# Antibody replacements at a mixed polar and nonpolar protein surface

The site posed a problem of mixed chemistry: nonpolar side chains and the backbone of a strand lay among helices bearing both positive and negative charges. A binder had to cover the nonpolar surface without burying polar groups unpaired.

The target was a pyridoxamine 5'-phosphate oxidase N-terminal domain-containing protein from Nitrososphaerota: MVQIKEDIIRLIIKQEHVVLVGSVSADGIPNISPRYVLGILENEKLLFADAFENKTFHNINAWPKVTAAVFDRDTQGGYQLKGDAEGQSDPKLISQAETRLKEFGIYEKPKKVWTLVVKEIFSLEPSAKSRYPFSPYYR

The starting binder was an antibody Fv: VH: QVQLVQSGAEVKKPGASVKVSCKASGYTFTGRFVNWVRQAPGQGLEWMGDIDLKDGDTQYDKKFQGRVTMTRDTSISTAYMELSRLRSDDTAVYYCARRQETKNRPWRRLVWGQGTTVTVSS VL: DIQMTQSPSFLSASVGDRVTITCRASQGFTLFLAWYQQKPEKAPKRLIYAVILLESGVPSRFSGSGSGTEFTLTISSLQPEDFATYYCQQYFSFPYTFGQGTKLEIK

This is the structural model for those sequences.
Amino acid sequence: MVQIKEDIIRLIIKQEHVVLVGSVSADGIPNISPRYVLGILENEKLLFADAFENKTFHNINAWPKVTAAVFDRDTQGGYQLKGDAEGQSDPKLISQAETRLKEFGIYEKPKKVWTLVVKEIFSLEPSAKSRYPFSPYYR
Amino acid sequence: QVQLVQSGAEVKKPGASVKVSCKASGYTFTGRFVNWVRQAPGQGLEWMGDIDLKDGDTQYDKKFQGRVTMTRDTSISTAYMELSRLRSDDTAVYYCARRQETKNRPWRRLVWGQGTTVTVSS
Amino acid sequence: DIQMTQSPSFLSASVGDRVTITCRASQGFTLFLAWYQQKPEKAPKRLIYAVILLESGVPSRFSGSGSGTEFTLTISSLQPEDFATYYCQQYFSFPYTFGQGTKLEIK
């Protein structure tokens, strides 16, 4: 598992807790939709939720590979966090997710509360100069 | 701007109840959480619970479960905290706190009431 | 429940000093961590929320950092008005617990 470093957390906060979640259907069709980051656990996991049985909900239930991307056009900085989504059934964690959703103006009870268990992190910088020759995570 | 004005100091005997009010002045009271925090003399801050002003849902620290009731009356922009079966160790200053919220920025500013001193003594 | 433990409990420092206060959580989380300043007989004042974001009107000498189980409040150059008690609070998981406080005194 890979640690989510402070600069990534700062960017998530700057983007008002919104990340773009990428998922894939059983047939290999990608989908992207925005989600609020409802928490970061142990510096390794992003907490998010599905309020409805949408494409993201169905895709993750069928195939748990997801990505979360955050990008700031002002700095042209960004990150992509890849890993597996795990469903959460702990009533305390679900209640916490509901409270955060309400704070973001979403009053629907979540159909599913997920954690993205981060396995890999990639920089999304558009410049070729923003490479680490020894890092497989560039781009 | 939003201000929170709390009810005045109270002196109570053990076994009684106290109800502290927290009124938002000059602004709408809709849509967000009011937190209740207390501080015993010479001690730190202690979170008691909150209430969602939109739907009335409450969350209480288990320490106060069964003795605390948080309510609201949105028609007068007021939240309430009632603590029953008072003990001497409930002597504290009781604060309400509320975020000044917009649709897109729910964490921008935290506003506190002035505090309400509750003294529990014989 | 998540317990928050501050260190140090007391800190003596001079005007102009750089001061660091640490808060440790019993369980790892981030995003929903705040720092408060309280002066005697006054309501607390939130300085920092979301680990790193300054409240409106808070001087830039205050900064926050950390993630997981360790969070830090830093005052880069201490001013006379900064002598107070400081609290961290996690607001990730009910109950939203505070640290026990750090009293910062003039040397």

All structures and binding outcomes were computed, and none was measured. Binder residues carry HC (heavy chain) or LC (light chain) and are numbered sequentially along each chain; unprefixed residues belong to the target. Each round was compared with the reference, the best design up to that point.

## Round 1: HC Trp107→Pro, LC Phe32→Tyr, LC Ile52→Phe

With HC Trp107→Pro, LC Phe32→Tyr and LC Ile52→Phe, the design was predicted to bind better and became the reference. LC Tyr32 hydrogen-bonded to the Leu38 backbone, presumably through its new hydroxyl, and traded packing on Gly39 for His17. LC Phe52 extended the contact with Arg10 and Ile13 to Glu6 and Ile9, while HC Pro107 gave up only marginal contacts. The contributions could not be separated.

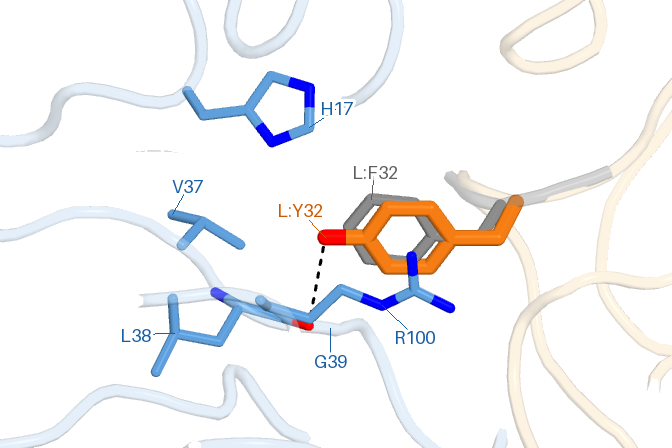
LC Phe32→Tyr (old side chain gray, new orange) is shown with target residues His17, Leu38, Gly39 and Arg100 (blue). These views use one predicted model apiece and draw its polar contacts as dashes; the discussion ignores those that don't recur across predictions.

## Round 2: LC Phe94→Arg

LC Phe94→Arg made binding more likely, by the model, and was retained. This CDR-L3 position kept its backbone hydrogen bond to Lys92, and the arginine also packed against and hydrogen-bonded to Thr99. A long side chain with a polar tip probably suited threonine, which offers both a methyl and a hydroxyl.

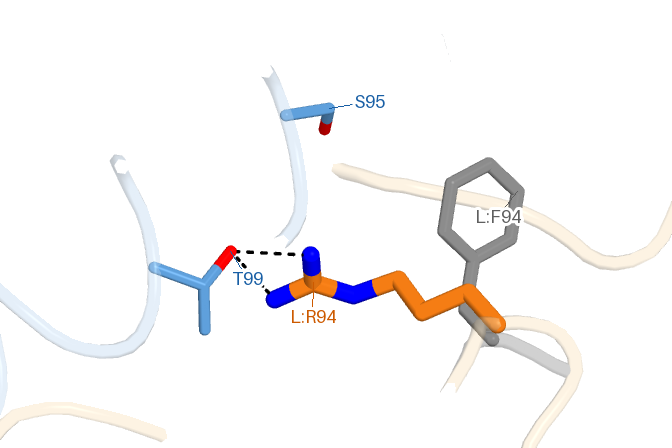
LC Phe94→Arg is shown with Ser95 and Thr99.

## Round 3: HC Lys103→Arg

HC Lys103→Arg left predicted binding about the same and was not kept. Neither side chain engaged the target steadily from this CDR-H3 position. Elsewhere, HC Arg32 lost its packing on Tyr107.

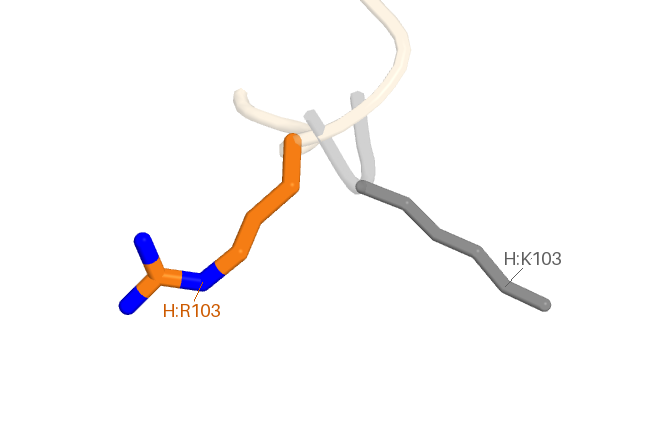
HC Lys103→Arg is shown, with no target residue close enough to draw.

## Round 4: LC Thr30→Ser

The LC Thr30→Ser variant was predicted to bind better and replaced the reference. Both residues packed on Ile9 and Ile40 and joined the CDR-L1 backbone to that of Ile40 by a hydrogen bond, so local contacts did not explain the gain. Elsewhere, the LC Gly66 backbone gained a hydrogen bond to Glu6, and HC Arg32 left Tyr107.

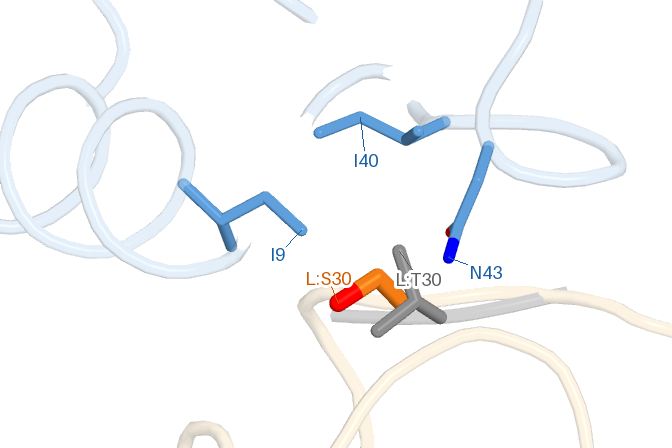
LC Thr30→Ser is shown with Ile9, Ile40 and Asn43.

## Round 5: HC Arg99→Ile

HC Arg99→Ile made no appreciable difference to predicted binding, and the reference stood. The arginine had formed a salt bridge with Glu103 in the starting design but now only grazed it, which may explain why an isoleucine with no lasting contact was tolerated.

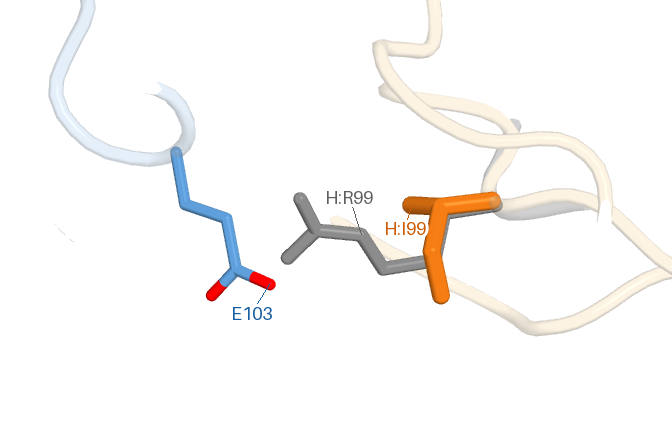
HC Arg99→Ile is shown with Glu103.

## Round 6: HC Asp55→Glu, LC Leu31→Val, LC Phe52→Leu

The combination of HC Asp55→Glu, LC Leu31→Val and LC Phe52→Leu was predicted to bind far worse and was discarded. LC Val31 kept Ile40 but lost Ile13, His17 and Gly39, and LC Leu52 no longer reached Glu6 or Ile9. HC Glu55 preserved the salt bridge to Lys102, but both it and HC Asp52 lost Tyr107. Thinner packing across both chains was a plausible cause.

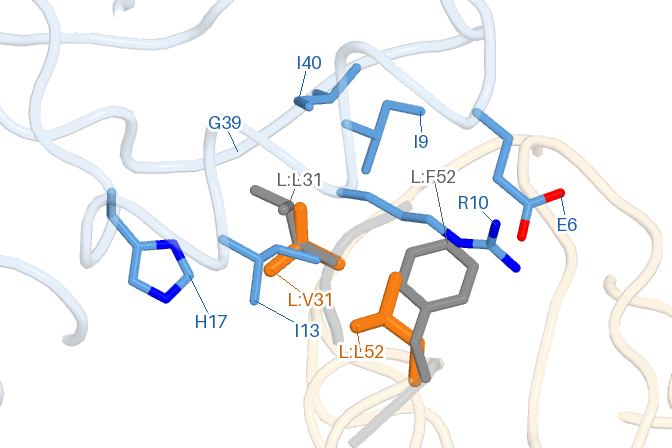
LC Leu31→Val and LC Phe52→Leu are shown with Glu6, Ile9, Arg10, Ile13, His17, Gly39 and Ile40.

## Round 7: HC Glu101→Val, LC Ser93→Asp

After HC Glu101→Val and LC Ser93→Asp, the model found binding about as likely as before, and neither was adopted. LC Asp93 turned a glancing contact with Lys92 into a salt bridge, but LC Asp1 lost its own bridge to that lysine, possibly cancelling the benefit. HC position 101 had no stable contact in either form.

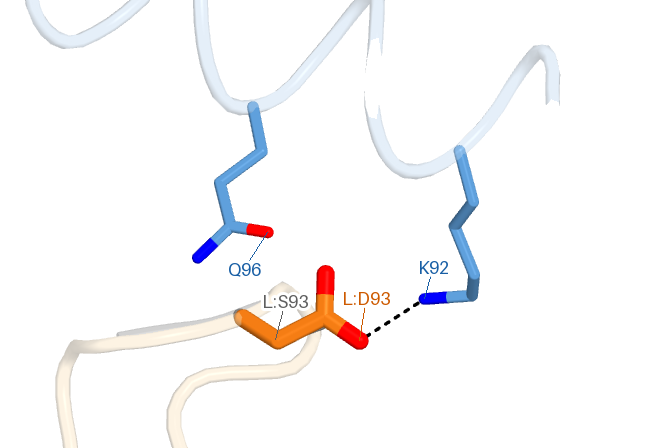
LC Ser93→Asp is shown with Lys92 and Gln96.

## Round 8: HC Asp52→Gly, HC Gln59→Arg, LC Tyr96→Arg

Together, HC Asp52→Gly, HC Gln59→Arg and LC Tyr96→Arg made binding much less likely, by the model, and were dropped. HC Gly52 forfeited the salt bridge to Lys102 and the hydrogen bond and packing with Tyr107. LC Arg96 paired with Glu103 but brought a positive charge close to Arg100. These costs apparently outweighed the new contacts, which included a hydrogen bond from HC Arg59 to Ser95.

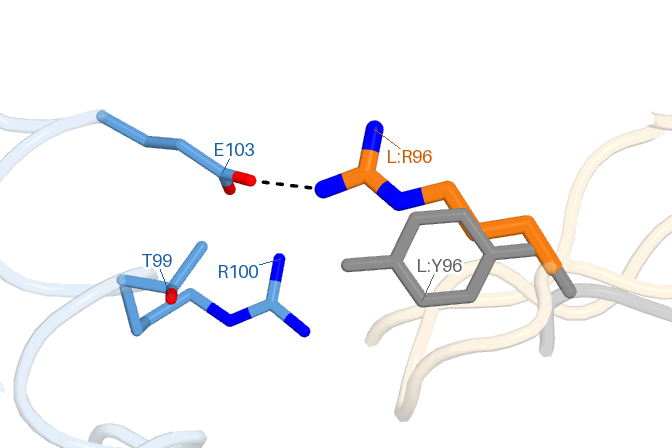
LC Tyr96→Arg is shown with Thr99, Arg100 and Glu103.

## Round 9: HC Lys54→Arg, LC Ser93→Asp, LC Tyr96→Lys

Predicted binding was far worse with HC Lys54→Arg, LC Ser93→Asp and LC Tyr96→Lys, so the reference stayed. HC Arg54 kept the packing on Tyr107, and LC Asp93 again took over Lys92 from LC Asp1. LC Lys96 found no steady partner where the tyrosine had brushed Thr99 and Arg100, so its charge may have been poorly placed. HC Asp52 also lost its salt bridge to Lys102, and LC Gly28 its bond to the Glu42 backbone.

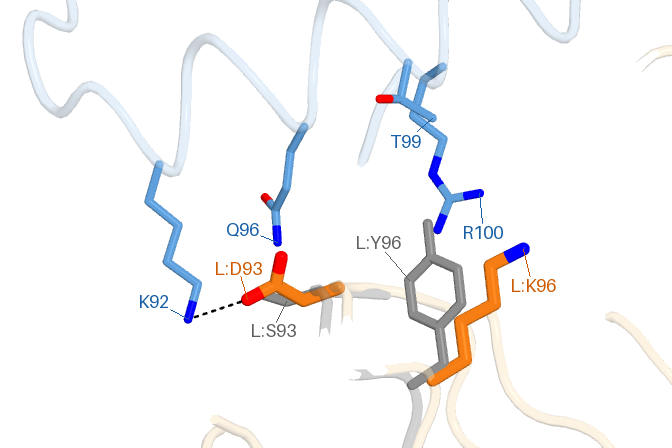
LC Ser93→Asp and LC Tyr96→Lys are shown with Lys92, Gln96, Thr99 and Arg100.

## Round 10: HC Lys103→Arg

HC Lys103→Arg, repeated on the newer reference, again left predicted binding essentially unchanged and was set aside. As before, neither residue held a contact with the target.

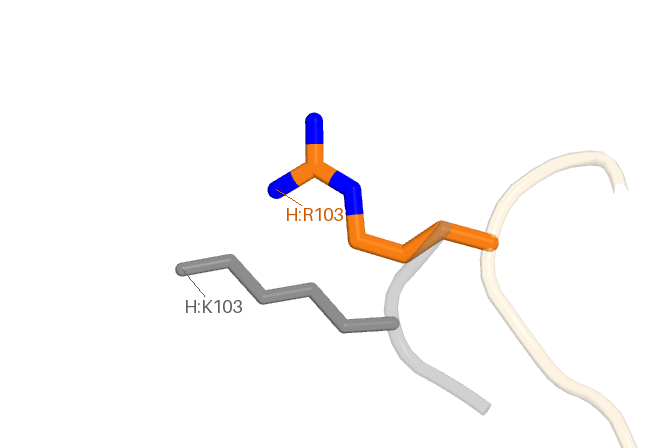
HC Lys103→Arg is shown without target residues, none being within range.

## Round 11: HC Asn104→Gly

The HC Asn104→Gly variant was predicted to bind about as well as the reference and was not carried forward. The asparagine, also in CDR-H3, had no persistent contact to lose. Elsewhere, LC Phe92 gained packing on Gly39.

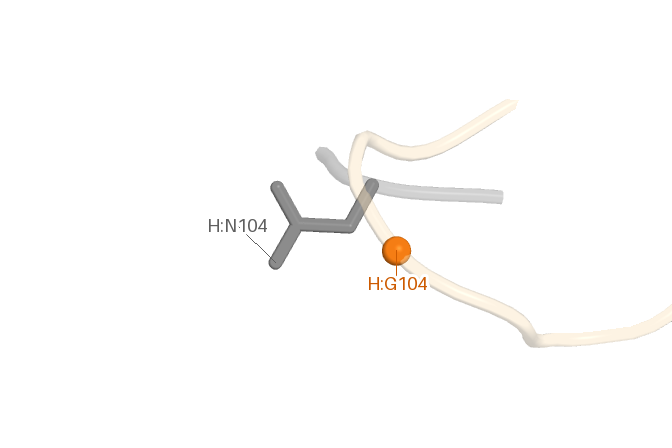
HC Asn104→Gly is shown, with no target residue near enough to appear.

## Round 12: HC Arg99→Glu, LC Leu53→Trp, LC Tyr91→Trp

By the model, HC Arg99→Glu, LC Leu53→Trp and LC Tyr91→Trp left the design far less likely to bind, and it was rejected. LC Trp53 reached Lys14 as well as Ile13, and LC Trp91 added packing to the existing backbone bond with Arg100, but LC Ser30 lost Ile9. HC Glu99 made no steady contact. Crowding by the tryptophans or repulsion from Glu103 was possible, though the contacts did not explain so large a decline.

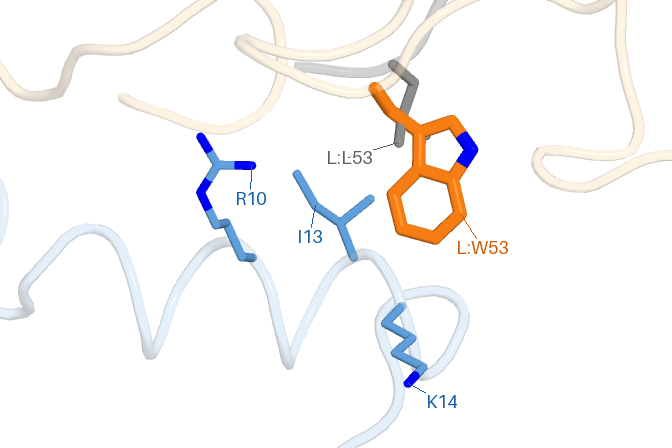
LC Leu53→Trp is shown with Arg10, Ile13 and Lys14.

## Round 13: LC Phe52→Ala

LC Phe52→Ala gave a design predicted to bind worse, and the phenylalanine stayed. Its ring had spanned Glu6, Ile9, Arg10 and Ile13, whereas alanine scarcely reached Arg10. This isolated replacement suggested that coverage of the helix by CDR-L2 mattered.

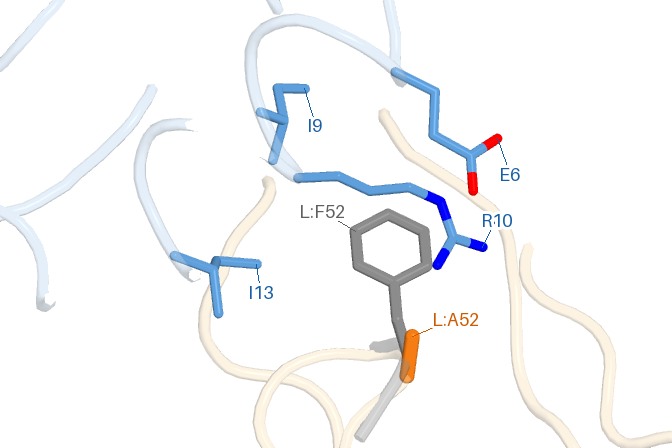
LC Phe52→Ala is shown with Glu6, Ile9, Arg10 and Ile13.

## Round 14: LC Ser30→Val, LC Arg94→Asp

The pair LC Ser30→Val and LC Arg94→Asp was predicted to bind far worse and was abandoned. The model could not place this binder reliably, so its new contacts were unknown. Disruption of the earlier contacts with Ile9 and Ile40, or with Thr99, remained conjecture.

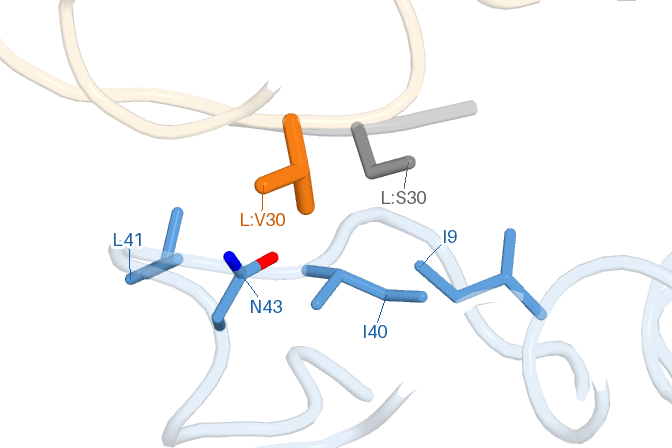
LC Ser30→Val is shown with Ile9, Ile40, Leu41 and Asn43.

## Round 15: LC Phe92→Trp

LC Phe92→Trp had little effect on predicted binding and was not retained. Packing shifted from Ile40 to Gly39, Leu41, Leu47, Leu93 and Gln96, and the backbone hydrogen bond moved from Gln96 to Arg100. LC Gly28 lost its bond to the Glu42 backbone, perhaps offsetting the broader packing.

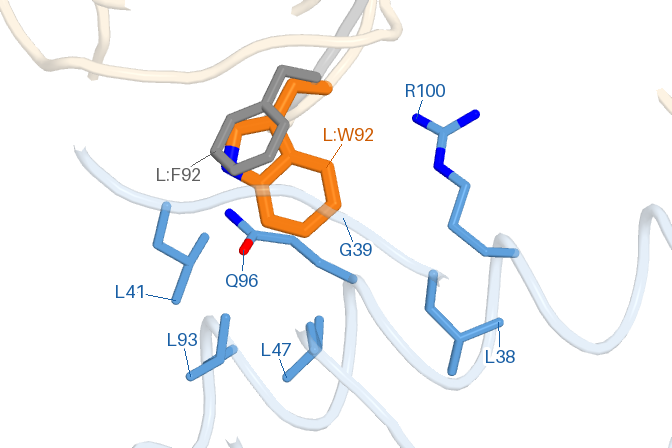
LC Phe92→Trp is shown with Gly39, Leu41, Leu47, Leu93, Gln96 and Arg100.

## Round 16: LC Phe52→Tyr, LC Ser93→Asp

With LC Phe52→Tyr and LC Ser93→Asp, the design was predicted to bind better, and both were kept. LC Tyr52 covered the same helix residues as phenylalanine. LC Asp93 again displaced LC Asp1 at Lys92, but this time also packed against and hydrogen-bonded to Gln96. LC Ser30 gained a hydrogen bond to Asn43, and HC Arg32 returned to Tyr107. Neither replacement was tested alone, and earlier designs with the aspartate had not improved, so the gain belonged to the pair.

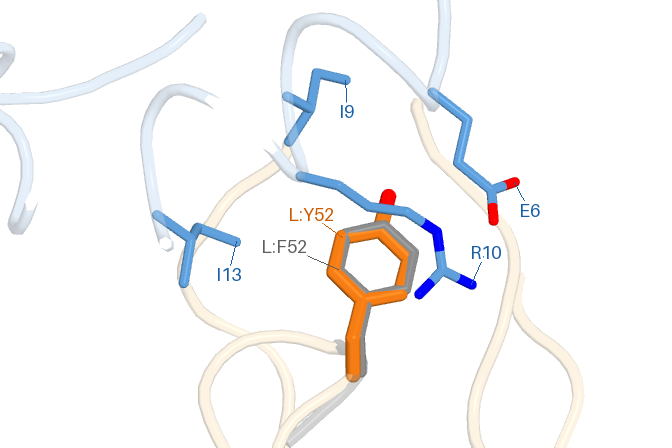
LC Phe52→Tyr is shown with Glu6, Ile9, Arg10 and Ile13.

## The resulting design

The best design came from round 16 and carried HC Trp107→Pro, LC Thr30→Ser, LC Phe32→Tyr, LC Ile52→Tyr, LC Ser93→Asp and LC Phe94→Arg. It was predicted to bind far better than the starting design, with a confidently modelled interface.

Its sequence was: VH: QVQLVQSGAEVKKPGASVKVSCKASGYTFTGRFVNWVRQAPGQGLEWMGDIDLKDGDTQYDKKFQGRVTMTRDTSISTAYMELSRLRSDDTAVYYCARRQETKNRPPRRLVWGQGTTVTVSS VL: DIQMTQSPSFLSASVGDRVTITCRASQGFSLYLAWYQQKPEKAPKRLIYAVYLLESGVPSRFSGSGSGTEFTLTISSLQPEDFATYYCQQYFDRPYTFGQGTKLEIK

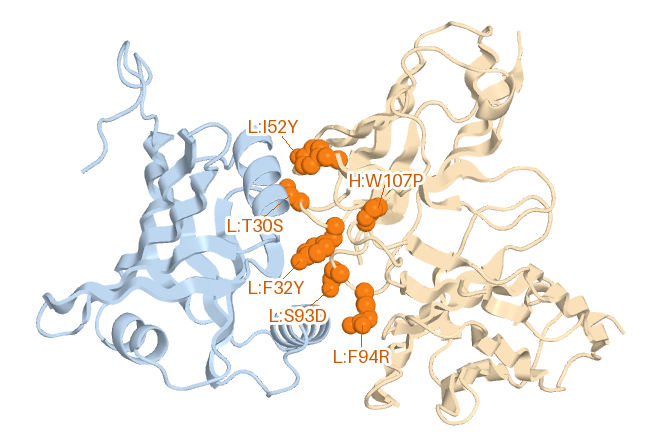
The final complex is shown with the target pale blue, the binder pale orange and the replaced side chains as orange spheres.

## What the predictions favored

Along the target's first helix and the Leu38 to Leu41 strand, the predictions favored an aromatic ring at LC position 52, the small LC Ser30 against Ile40 and, on evidence from combined replacements, LC Leu31 for packing and LC Tyr32 for a bond to the target backbone. On the other helix, they favored polar partners: LC Arg94 at Thr99 and, in combination with LC Tyr52, LC Asp93 at Lys92 and Gln96. HC Asp52, HC Asp55 and HC Asp57 supplied an acidic cluster around Lys102, with the first two also meeting Tyr107.

Replacements confined to CDR-H3 offered no predicted gain, and neither did designs that added tryptophan bulk. The predictions argued against removing the ring at LC position 52 and, less certainly because several replacements coincided, against shortening LC Leu31, removing the HC Asp52 side chain, combining LC Val30 with LC Asp94, or placing a positive charge at LC position 96 near Arg100.